The target was Protein ApaG from Nitrosomonas europaea.

Target sequence (residues unprefixed): MENERKYSIKVEVRTIYLPDQSDPEAERYVFAYTITINNTGSVASQLVSRHWIITSGDGVTREVRGLGVVGEQPLLKPGETFEYTSGTAISSIAGSMKGSYQMVAEDGFHFSVEIPEFILSVPRVLH

Starting antibody Fv (heavy chain H: and light chain L:, each numbered sequentially): VH: QITLKESGPTLVKPTQTLTLTCTVSGFSRILYEDHWIRQPPGKALEWLGVINHNGGTLYNAAFMSRLTITKDNSKNQVVLTMNNMDPVDTATYYCARDVNFLGGLEYWGQGTLVTVSS VL: DIQMTQSPSSLSASVGDRVTITCKASQDISRSLAWYQQKPGKAPKLLIYDVSRRHTGVPDRFSGSGYGTDFTFTISSLQPEDIATYFCQQRFEDPITFGQGTKLEIK

A model of the two together, with the target as the first chain:
Amino acid sequence: MENERKYSIKVEVRTIYLPDQSDPEAERYVFAYTITINNTGSVASQLVSRHWIITSGDGVTREVRGLGVVGEQPLLKPGETFEYTSGTAISSIAGSMKGSYQMVAEDGFHFSVEIPEFILSVPRVLH
Amino acid sequence: QITLKESGPTLVKPTQTLTLTCTVSGFSRILYEDHWIRQPPGKALEWLGVINHNGGTLYNAAFMSRLTITKDNSKNQVVLTMNNMDPVDTATYYCARDVNFLGGLEYWGQGTLVTVSS
Amino acid sequence: DIQMTQSPSSLSASVGDRVTITCKASQDISRSLAWYQQKPGKAPKLLIYDVSRRHTGVPDRFSGSGYGTDFTFTISSLQPEDIATYFCQQRFEDPITFGQGTKLEIK
């Protein structure tokens, strides 16, 4: 409660299916996801690491943890935005992702930013 | 149909800088990660680092003080630079491309053996 | 760093035998494990990803199982062309790490 305004990060996600990188015959469906990260707090904060949970519609779940995002550990001053695009694959025409970023503020405070579950789905082709 | 080929010197003297180039052909994809991996004779593969489609990099901490990965999009090339080579750095060096995000690396170059000796 | 330990380090078997190779992770890696085949003088070839999914064109005799820290790779009926070194790889967290390999020979 006391920390909410001081340490506040807004995350927005957009997804797109990549048919040219997918192989439906092999049950491989590749998606691009674009994440926009905005420091809405009052203290500069650095993204240290990420944790992703990727769930395919067939129930298969995969986890990934790693330092930074796309080879960067951005330090976001109050009001600053960082945007990046990366990819993932699922084994079904639909699935989801959720996760978190591990942040460190310049004052040394560690906090986690939740990324609510978002949908990955192959667009339906109308006849 | 993506192919990768490593090129560069096969013999390097101790303390010299190694520069290897990975040339990628048949590329038609927007998102990718290019990795450098090495294999010392008779030993396990060692991951060196990665450069993504945006040019962002991540290096194995064991090598990061002397390791740089860059890319030249006009030539479809990914370049490994490793300073201060030592005989223990003798290995086969591979580039690999991840375009399918399978968690494993689908496309590998043939590898190039680099020997570090006086 | 996550260490990947394979056993055995080498093994000799007859055509038609069932071959089993194990890989142990030093910490929980969930399902973030792949298996590779490497023939002499060649680059590694991806066989299995996500523990148990065969990559395109990989014969049914190759399979994988496991979760967390203990993983198994099986060739159900060994063929002459399966002579190679096999190794596992984790990508649960950076840096990517590989098992030391299992050299497979035909008796």
């Amino acid at each position: 409660m006391e920390n909410e305004r001081k340490y506040s990060i807004k995350v927005e996600v957009r997804t797109i299916y990549l048919p040219d990188q997918s192989d439906p015959e092999a049950e491989r469906y590749v998606f691009a996801y674009t994440i926009t990260i905005n420091n809405t707090g009052s203290v500069a904060s650095q993204l240290v690491s990420r944790h992703w949970i990727i769930t395919s519609g067939d129930g298969v779940t995969r986890e990934v943890r790693g330092l930074g995002v796309v080879g960067e550990q951005p330090l976001l001053k109050p009001g600053e935005t960082f945007e990046y695009t990366s990819g993932t694959a699922i084994s079904s025409i639909a699935g989801s992702m959720k996760g978190s970023y591990q942040m460190v503020a310049e004052d040394g405070f560690h906090f986690s930013v939740e990324i609510p579950e978002f949908i990955l789905s192959v667009p339906r082709v109308l006849h | 149909q993506i192919t990768l080929k490593e090129s560069g010197p096969t013999l390097v003297k101790p303390t010299q800088t190694l520069t290897l180039t990975c040339t990628v052909s048949g590329f038609s994809r927007i998102l990718y990660e290019d990795h450098w991996i090495r294999q010392p004779p008779g030993k396990a593969l060692e991951w060196l680092g990665v450069i993504n489609h945006n040019g962002g990099t991540l290096y194995n901490a064991a090598f990061m003080s002397r390791l740089t990965i860059t890319k030249d999009n006009s030539k479809n090339q990914v370049v490994l630079t490793m300073n201060n080579m030592d005989p223990v750095d003798t290995a086969t060096y591979y580039c690999a491309r991840d375009v399918n995000f399978l968690g494993g690396l689908e496309y590998w170059g043939q590898g190039t053996l680099v020997t570090v000796s006086s | 760093d996550i260490q990947m330990t394979q056993s055995p380090s080498s093994l000799s078997a007859s055509v038609g035998d069932r071959v089993t190779i194990t890989c142990k992770a030093s910490q929980d890696i969930s399902r973030s494990l792949a298996w590779y085949q490497q023939k002499p003088g060649k680059a590694p070839k991806l066989l299995i990803y996500d523990v148990s999914r065969r990559h395109t064109g990989v014969p049914d005799r190759f399979s994988g199982s496991g979760y967390g820290t203990d993983f198994t790779f099986t060739i159900s009926s060994l063929q002459p062309e399966d002579i190679a070194t096999y190794f596992c790889q984790q990508r649960f967290e950076d840096p990517i790490t590989f098992g030391q390999g299992t050299k497979l020979e035909i008796k």

All structures and binding outcomes here were computed, and only experiments could confirm them.

## Variant 1

H:I30V shortened a residue whose backbone hydrogen-bonded to Q21, and L:E93F replaced a glutamate lying against R65. Predicted affinity stayed about level, leaving the starting design as the running best. H:V30 only grazed Q21, while L:F93 spread over R65, G66 and L67. The edits may have offset each other, or both mattered little.

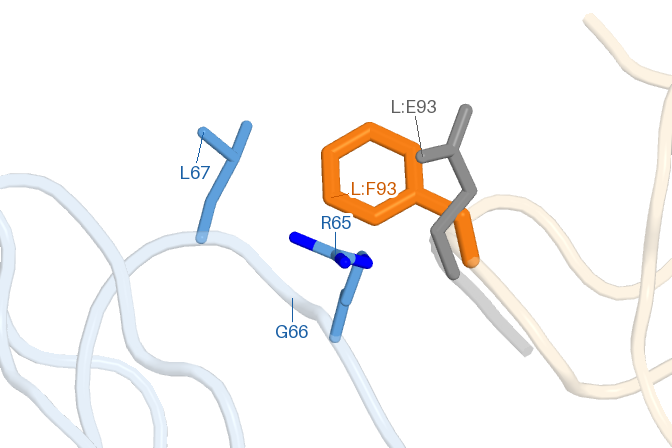
L:E93F is shown with the old side chain gray, the new one orange, and target residues R65, G66 and L67 blue. Each close-up shows one of several predicted models, with close polar atoms joined by dashes; the discussion ignores those that don't recur across predictions.

## Variant 2

L:D50Y replaced the salt-bridge partner of R62, and L:T56K changed a residue skimming D23, A26 and R28. The calculation strongly disfavored the pair, which was dropped. No reliable binding arrangement emerged. Losing the salt bridge while adding positive charge near R28 probably suited this arginine-bearing surface poorly.

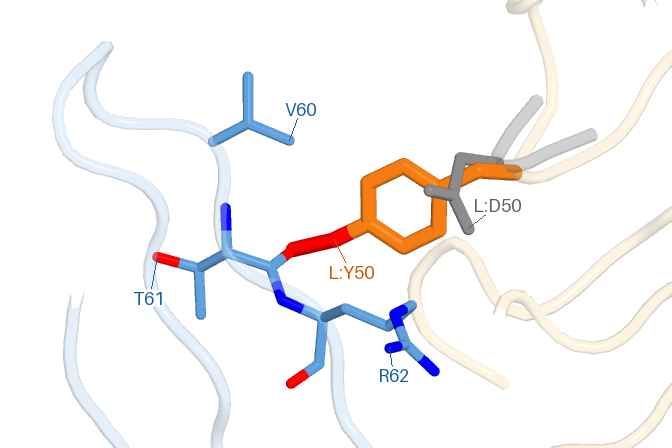
L:D50Y is shown beside target residues V60, T61 and R62.

## Variant 3

H:N100S shortened a CDR-H3 residue in light contact with R28, V30 and A89. Predicted affinity rose, and this became the running best. Serine brushed the same residues plus Q21, while H:R29 lost its hydrogen bond to the D20 backbone. These contacts did not explain the gain.

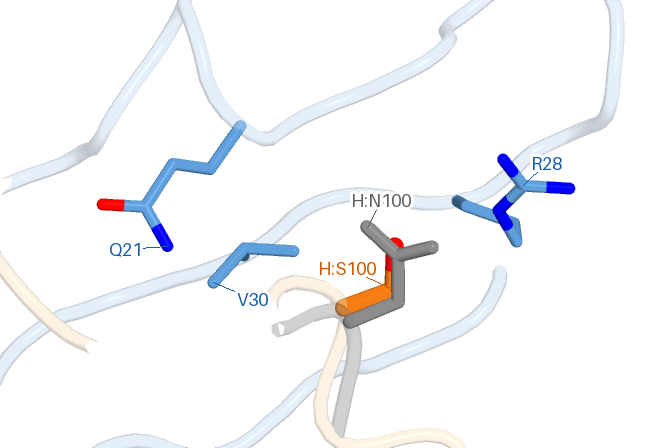
H:N100S is shown with target residues Q21, R28 and V30.

## Variant 4

H:L31I altered a leucine nestled against L18, A32 and T85, its backbone hydrogen-bonded to Q21. The modelled interaction hardly changed, so leucine stayed. Isoleucine kept those contacts and added S86, while hydrogen bonds formed from H:R29 to the D20 backbone and from L:T56 to D23. The site apparently accepted either aliphatic shape.

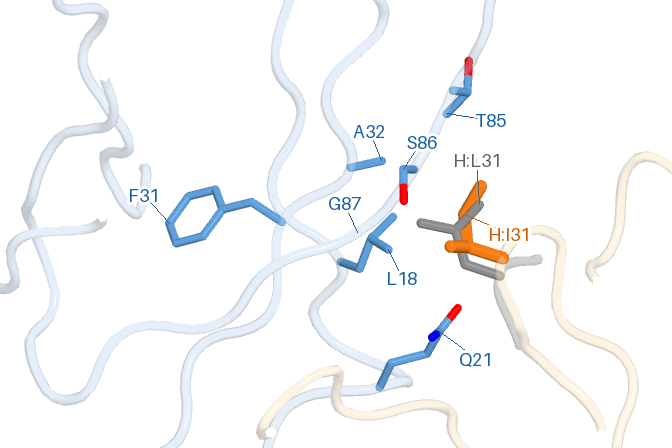
H:L31I is shown among target residues including L18, Q21, A32, T85 and S86.

## Variant 5

H:L31F enlarged the same leucine, and L:R53D reversed the charge of a residue that formed a salt bridge with D58 and a hydrogen bond with S91. Predicted affinity fell sharply, and neither edit was kept. The antibody could not be placed with confidence. Crowding by the ring or repulsion from D58 could have been responsible.

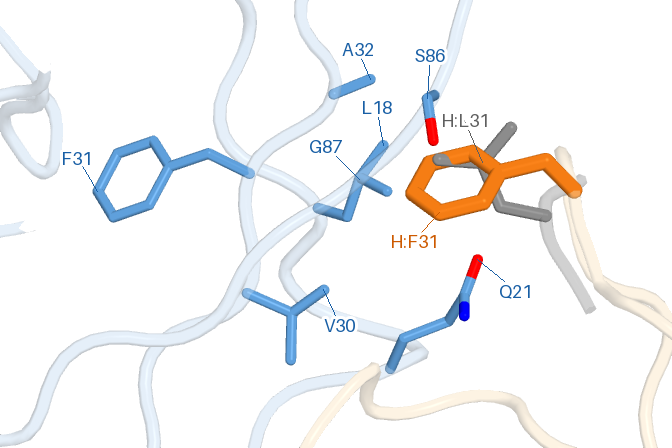
H:L31F is shown among target residues including L18, Q21, V30 and A32.

## Variant 6

H:L31H changed only the leucine facing L18, A32 and T85. By the model, this variant was far less likely to bind, and it was discarded. Its binding geometry was uncertain. Since isoleucine had been tolerated, a flat, polar ring probably matched this largely nonpolar patch badly.

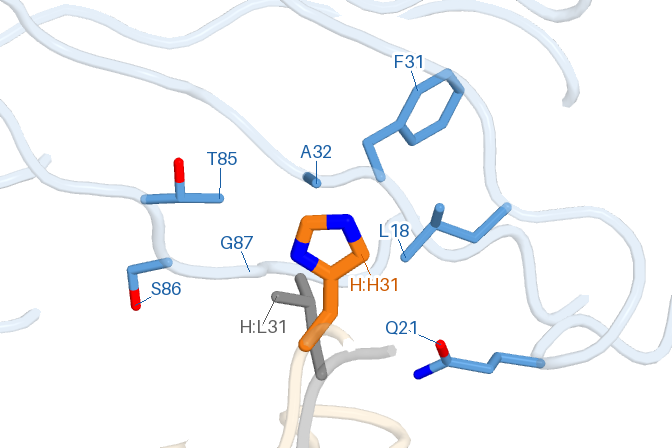
H:L31H is shown among target residues including L18, Q21, A32 and T85.

## Variant 7

L:S32Y replaced a serine hydrogen-bonded to the E63 backbone. The edit was computed to be highly unfavorable, so serine remained. No dependable complex was obtained, perhaps because a position so close to the target's main chain had no room for tyrosine.

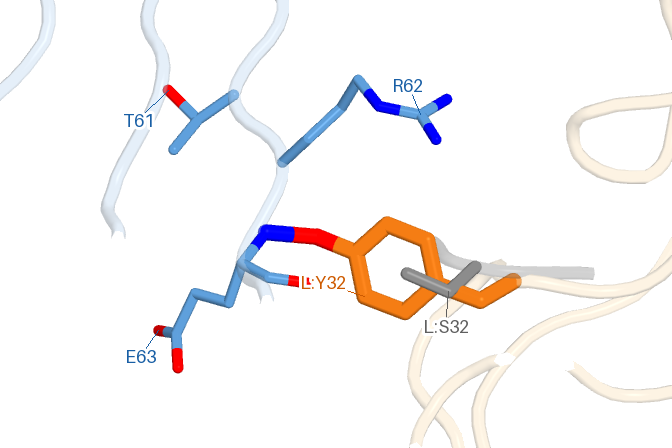
L:S32Y is shown beside target residues T61, R62 and E63.

## Variant 8

H:G103N changed a glycine without persistent target contact. L:F92M replaced a ring resting on E63 and R65, at a position sharing a main-chain hydrogen bond with R65. Predicted affinity was essentially unchanged, and the running best stood.

H:N103 grazed R62 and V64, and the H:F101 backbone gained a hydrogen bond to R62. L:M92 lost the packing against R65 but kept the E63 contact and the main-chain bond, which may explain why it was tolerated.

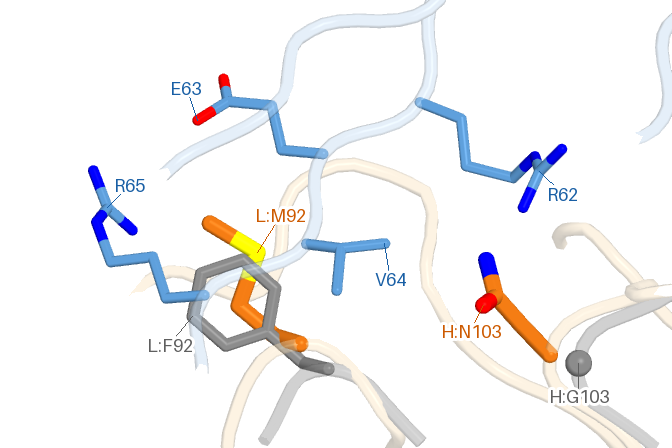
L:F92M and H:G103N are shown with target residues R62, E63, V64 and R65.

## Variant 9

L:S30K lengthened a residue that scarcely reached E63, and L:F92Y added a hydroxyl to the ring against E63 and R65. The calculation favored the pair, and both joined H:N100S in the running best.

L:K30 now lay against E63, and L:Y92 preserved the ring's contacts and the main-chain bond, although L:R31 lost its contact with V60. Lysine plausibly complemented the negative charge of E63, but neither edit was tested alone.

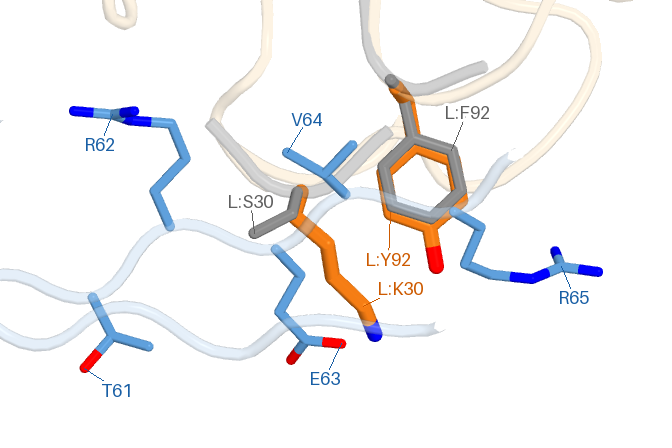
L:F92Y and L:S30K are shown along target residues T61 through R65.

## Variant 10

H:I30P replaced the isoleucine whose backbone bonded to Q21, and L:S32N replaced the serine bonded to the E63 backbone. The modelled interaction got stronger, and both edits were carried forward.

H:P30 only brushed Q21, whereas L:N32 kept its bond. Elsewhere, H:N54 settled against V70 and hydrogen-bonded to its backbone, and H:L58 met L67. Proline may have stiffened CDR-H1, and asparagine apparently fitted where tyrosine had not, though their contributions could not be separated.

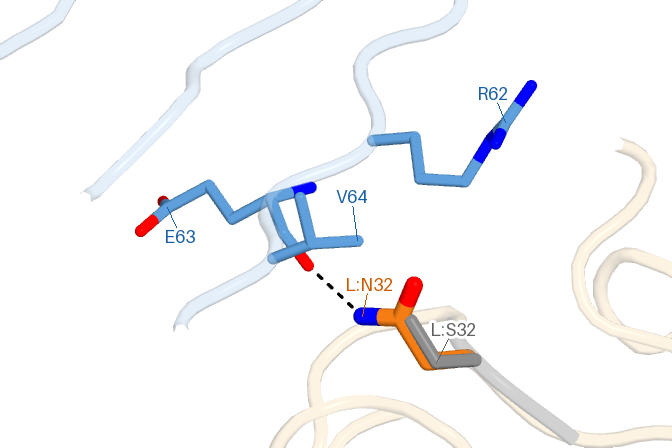
L:S32N is shown beside target residues R62, E63 and V64.

## Variant 11

H:R29H replaced an arginine that lay along D20 and Q21 and hydrogen-bonded to the D20 backbone. Predicted affinity fell, so arginine was retained. Histidine held only Q21, probably lacking the reach for D20. The H:N54 and H:L58 contacts also disappeared, and new packing by H:P30 and H:L102 seemingly did not compensate.

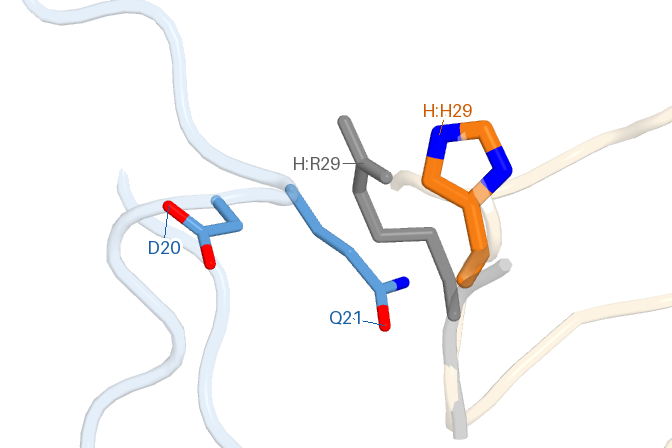
H:R29H is shown with target residues D20 and Q21.

## Variant 12

H:G56P and H:T57S altered CDR-H2, where the glycine skimmed V70, G71 and E72 and the threonine skimmed G71. The modelled interaction became much weaker, and the pair was rejected.

Proline pressed against G71 and E72, and serine still grazed G71, but H:N54 and H:L58 lost their hold on V70 and L67. Proline may have distorted a loop that relied on glycine's backbone freedom.

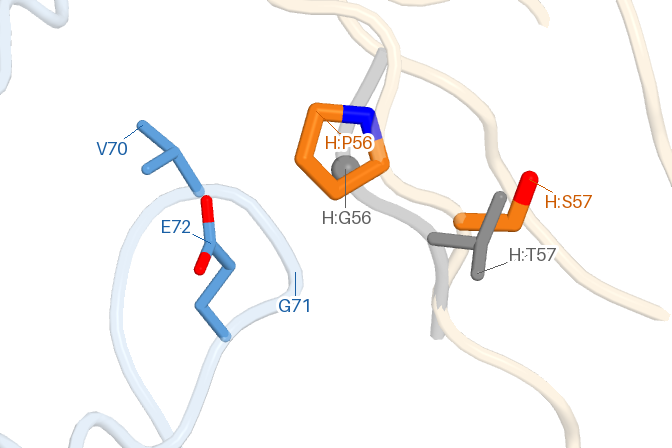
H:G56P and H:T57S are shown with target residues V70, G71 and E72.

## Variant 13

H:F101N removed a ring covering V30, G87 and T88, at a position whose backbone bonded to R62. This was computed to be unfavorable, and phenylalanine stayed.

Asparagine kept the R62 bond and T88 contact and hydrogen-bonded to the G87 backbone, but it no longer covered V30. H:N54 also lost its bond to V70. The new polar contact probably could not repay the lost nonpolar burial.

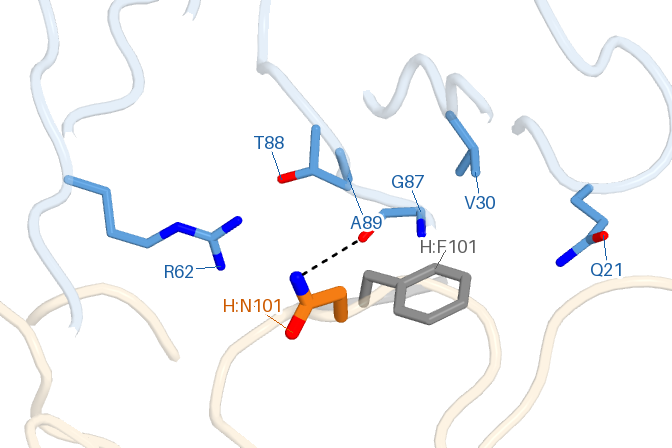
H:F101N is shown among target residues including V30, R62, G87 and T88.

## Variant 14

H:F101G removed that side chain entirely, and L:K30S reverted the lysine beside E63. Predicted affinity dropped steeply, leaving the running best unchanged.

Glycine made only faint contact with G87, T88 and A89 and lost the R62 bond, while H:L31 released T85 and H:N54 released V70. Because L:S30 still rested on E63, the missing ring seemed the likelier cause, consistent with variant 13.

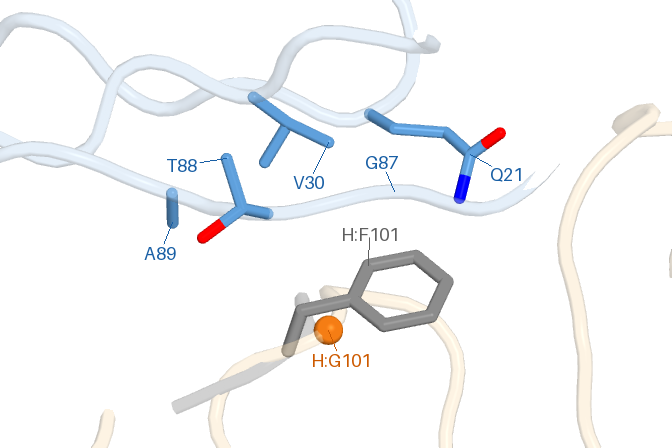
H:F101G is shown with target residues Q21, V30, G87, T88 and A89.

## Variant 15

L:E93D shortened a glutamate that by now only brushed R65. The calculation showed no clear preference, so glutamate remained. Aspartate sat more closely against R65. Together with variant 1, this suggested that extra contact here was worth little.

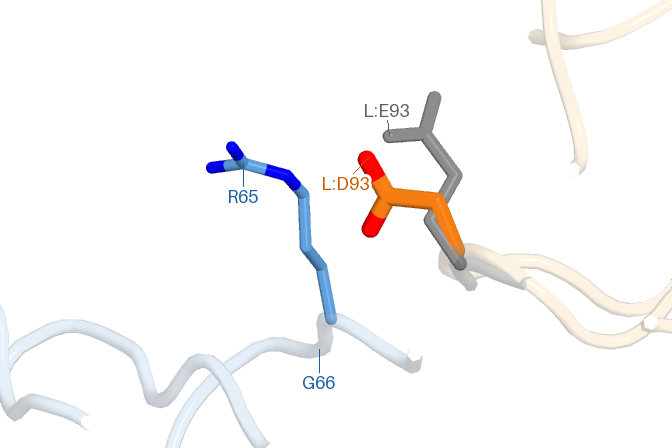
L:E93D is shown beside target residues R65 and G66.

## Variant 16

H:G56P again replaced the glycine near V70, G71 and E72, while H:S100F enlarged a serine lightly touching Q21, R28, V30 and A89. The model rated binding far less likely, and both edits were dropped. No trustworthy placement was found. Proline was suspect after variant 12, but phenylalanine could also have crowded CDR-H3.

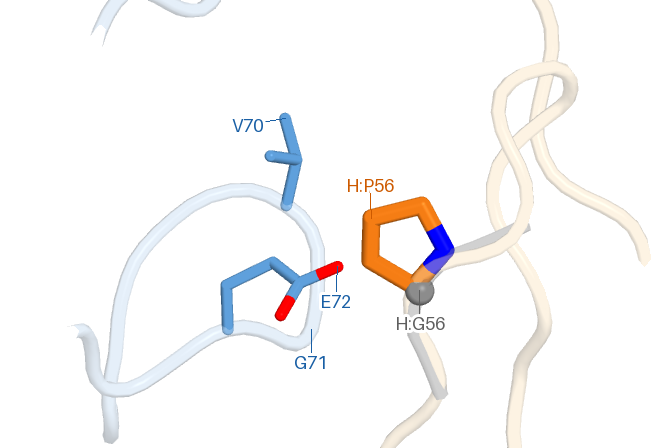
H:G56P is shown near target residues V70, G71 and E72, with the variant superimposed on the earlier design's pose.

## Variant 17

H:P30G replaced the proline grazing Q21, and H:L58V shortened the leucine against L67. The pair was disfavored by the calculation and was not kept.

Glycine still grazed Q21, but valine lost L67 and merely skimmed G71. H:R29 no longer rested on Q21, and H:N54 lost V70. A looser CDR-H1, shorter reach in CDR-H2, or both could have accounted for the decline.

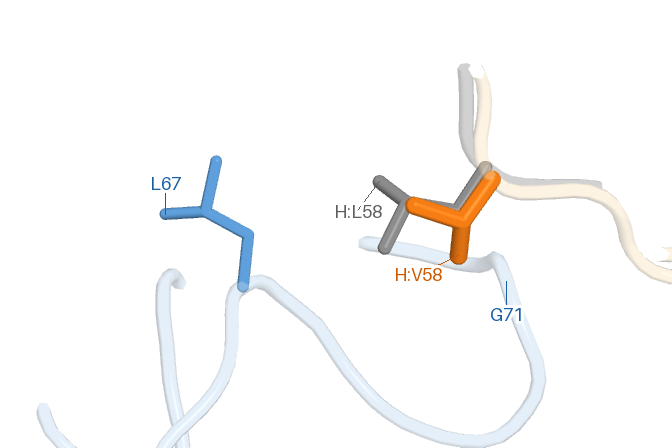
H:L58V is shown with target residues L67 and G71.

## The final design

Variant 10 was the overall best, carrying H:I30P, H:N100S, L:S30K, L:S32N and L:F92Y. The calculation favored it greatly over the start and modelled its interface with confidence.

Final sequence: VH: QITLKESGPTLVKPTQTLTLTCTVSGFSRPLYEDHWIRQPPGKALEWLGVINHNGGTLYNAAFMSRLTITKDNSKNQVVLTMNNMDPVDTATYYCARDVSFLGGLEYWGQGTLVTVSS VL: DIQMTQSPSSLSASVGDRVTITCKASQDIKRNLAWYQQKPGKAPKLLIYDVSRRHTGVPDRFSGSGYGTDFTFTISSLQPEDIATYFCQQRYEDPITFGQGTKLEIK

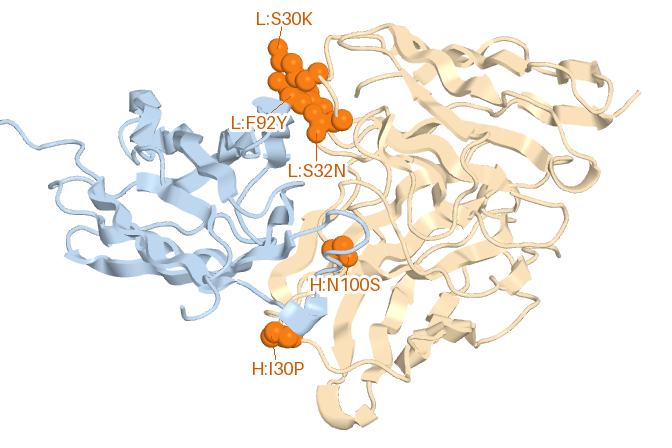
The whole final complex is shown with the target pale blue, the binder pale orange, and side chains differing from the start as orange spheres.

## What ApaG asked of a binder

The predictions favored an aliphatic residue at H:31 against L18, A32 and T85, phenylalanine at H:101 over V30, G87 and T88, and arginine at H:29 reaching the D20 backbone. They also preferred serine to asparagine at H:100.

Evidence from paired edits was less certain. It supported proline at H:30, glycine at H:56, leucine at H:58 and, along E63 to R65, lysine at L:30, a compact hydrogen-bonding residue at L:32 and tyrosine at L:92. The final model also matched charges, pairing L:D50 with R62, L:R53 with E27 and H:E106 with R28.

The calculations argued against rings at H:31 and L:32 and against removing the ring at H:101. Variants that broke the light-chain salt bridges, put proline at H:56 or added bulk at H:100 were also disfavored, although each carried a second edit. Overall, the predictions favored side chains suited to the local space and polarity, and added contact alone did not reliably raise predicted affinity.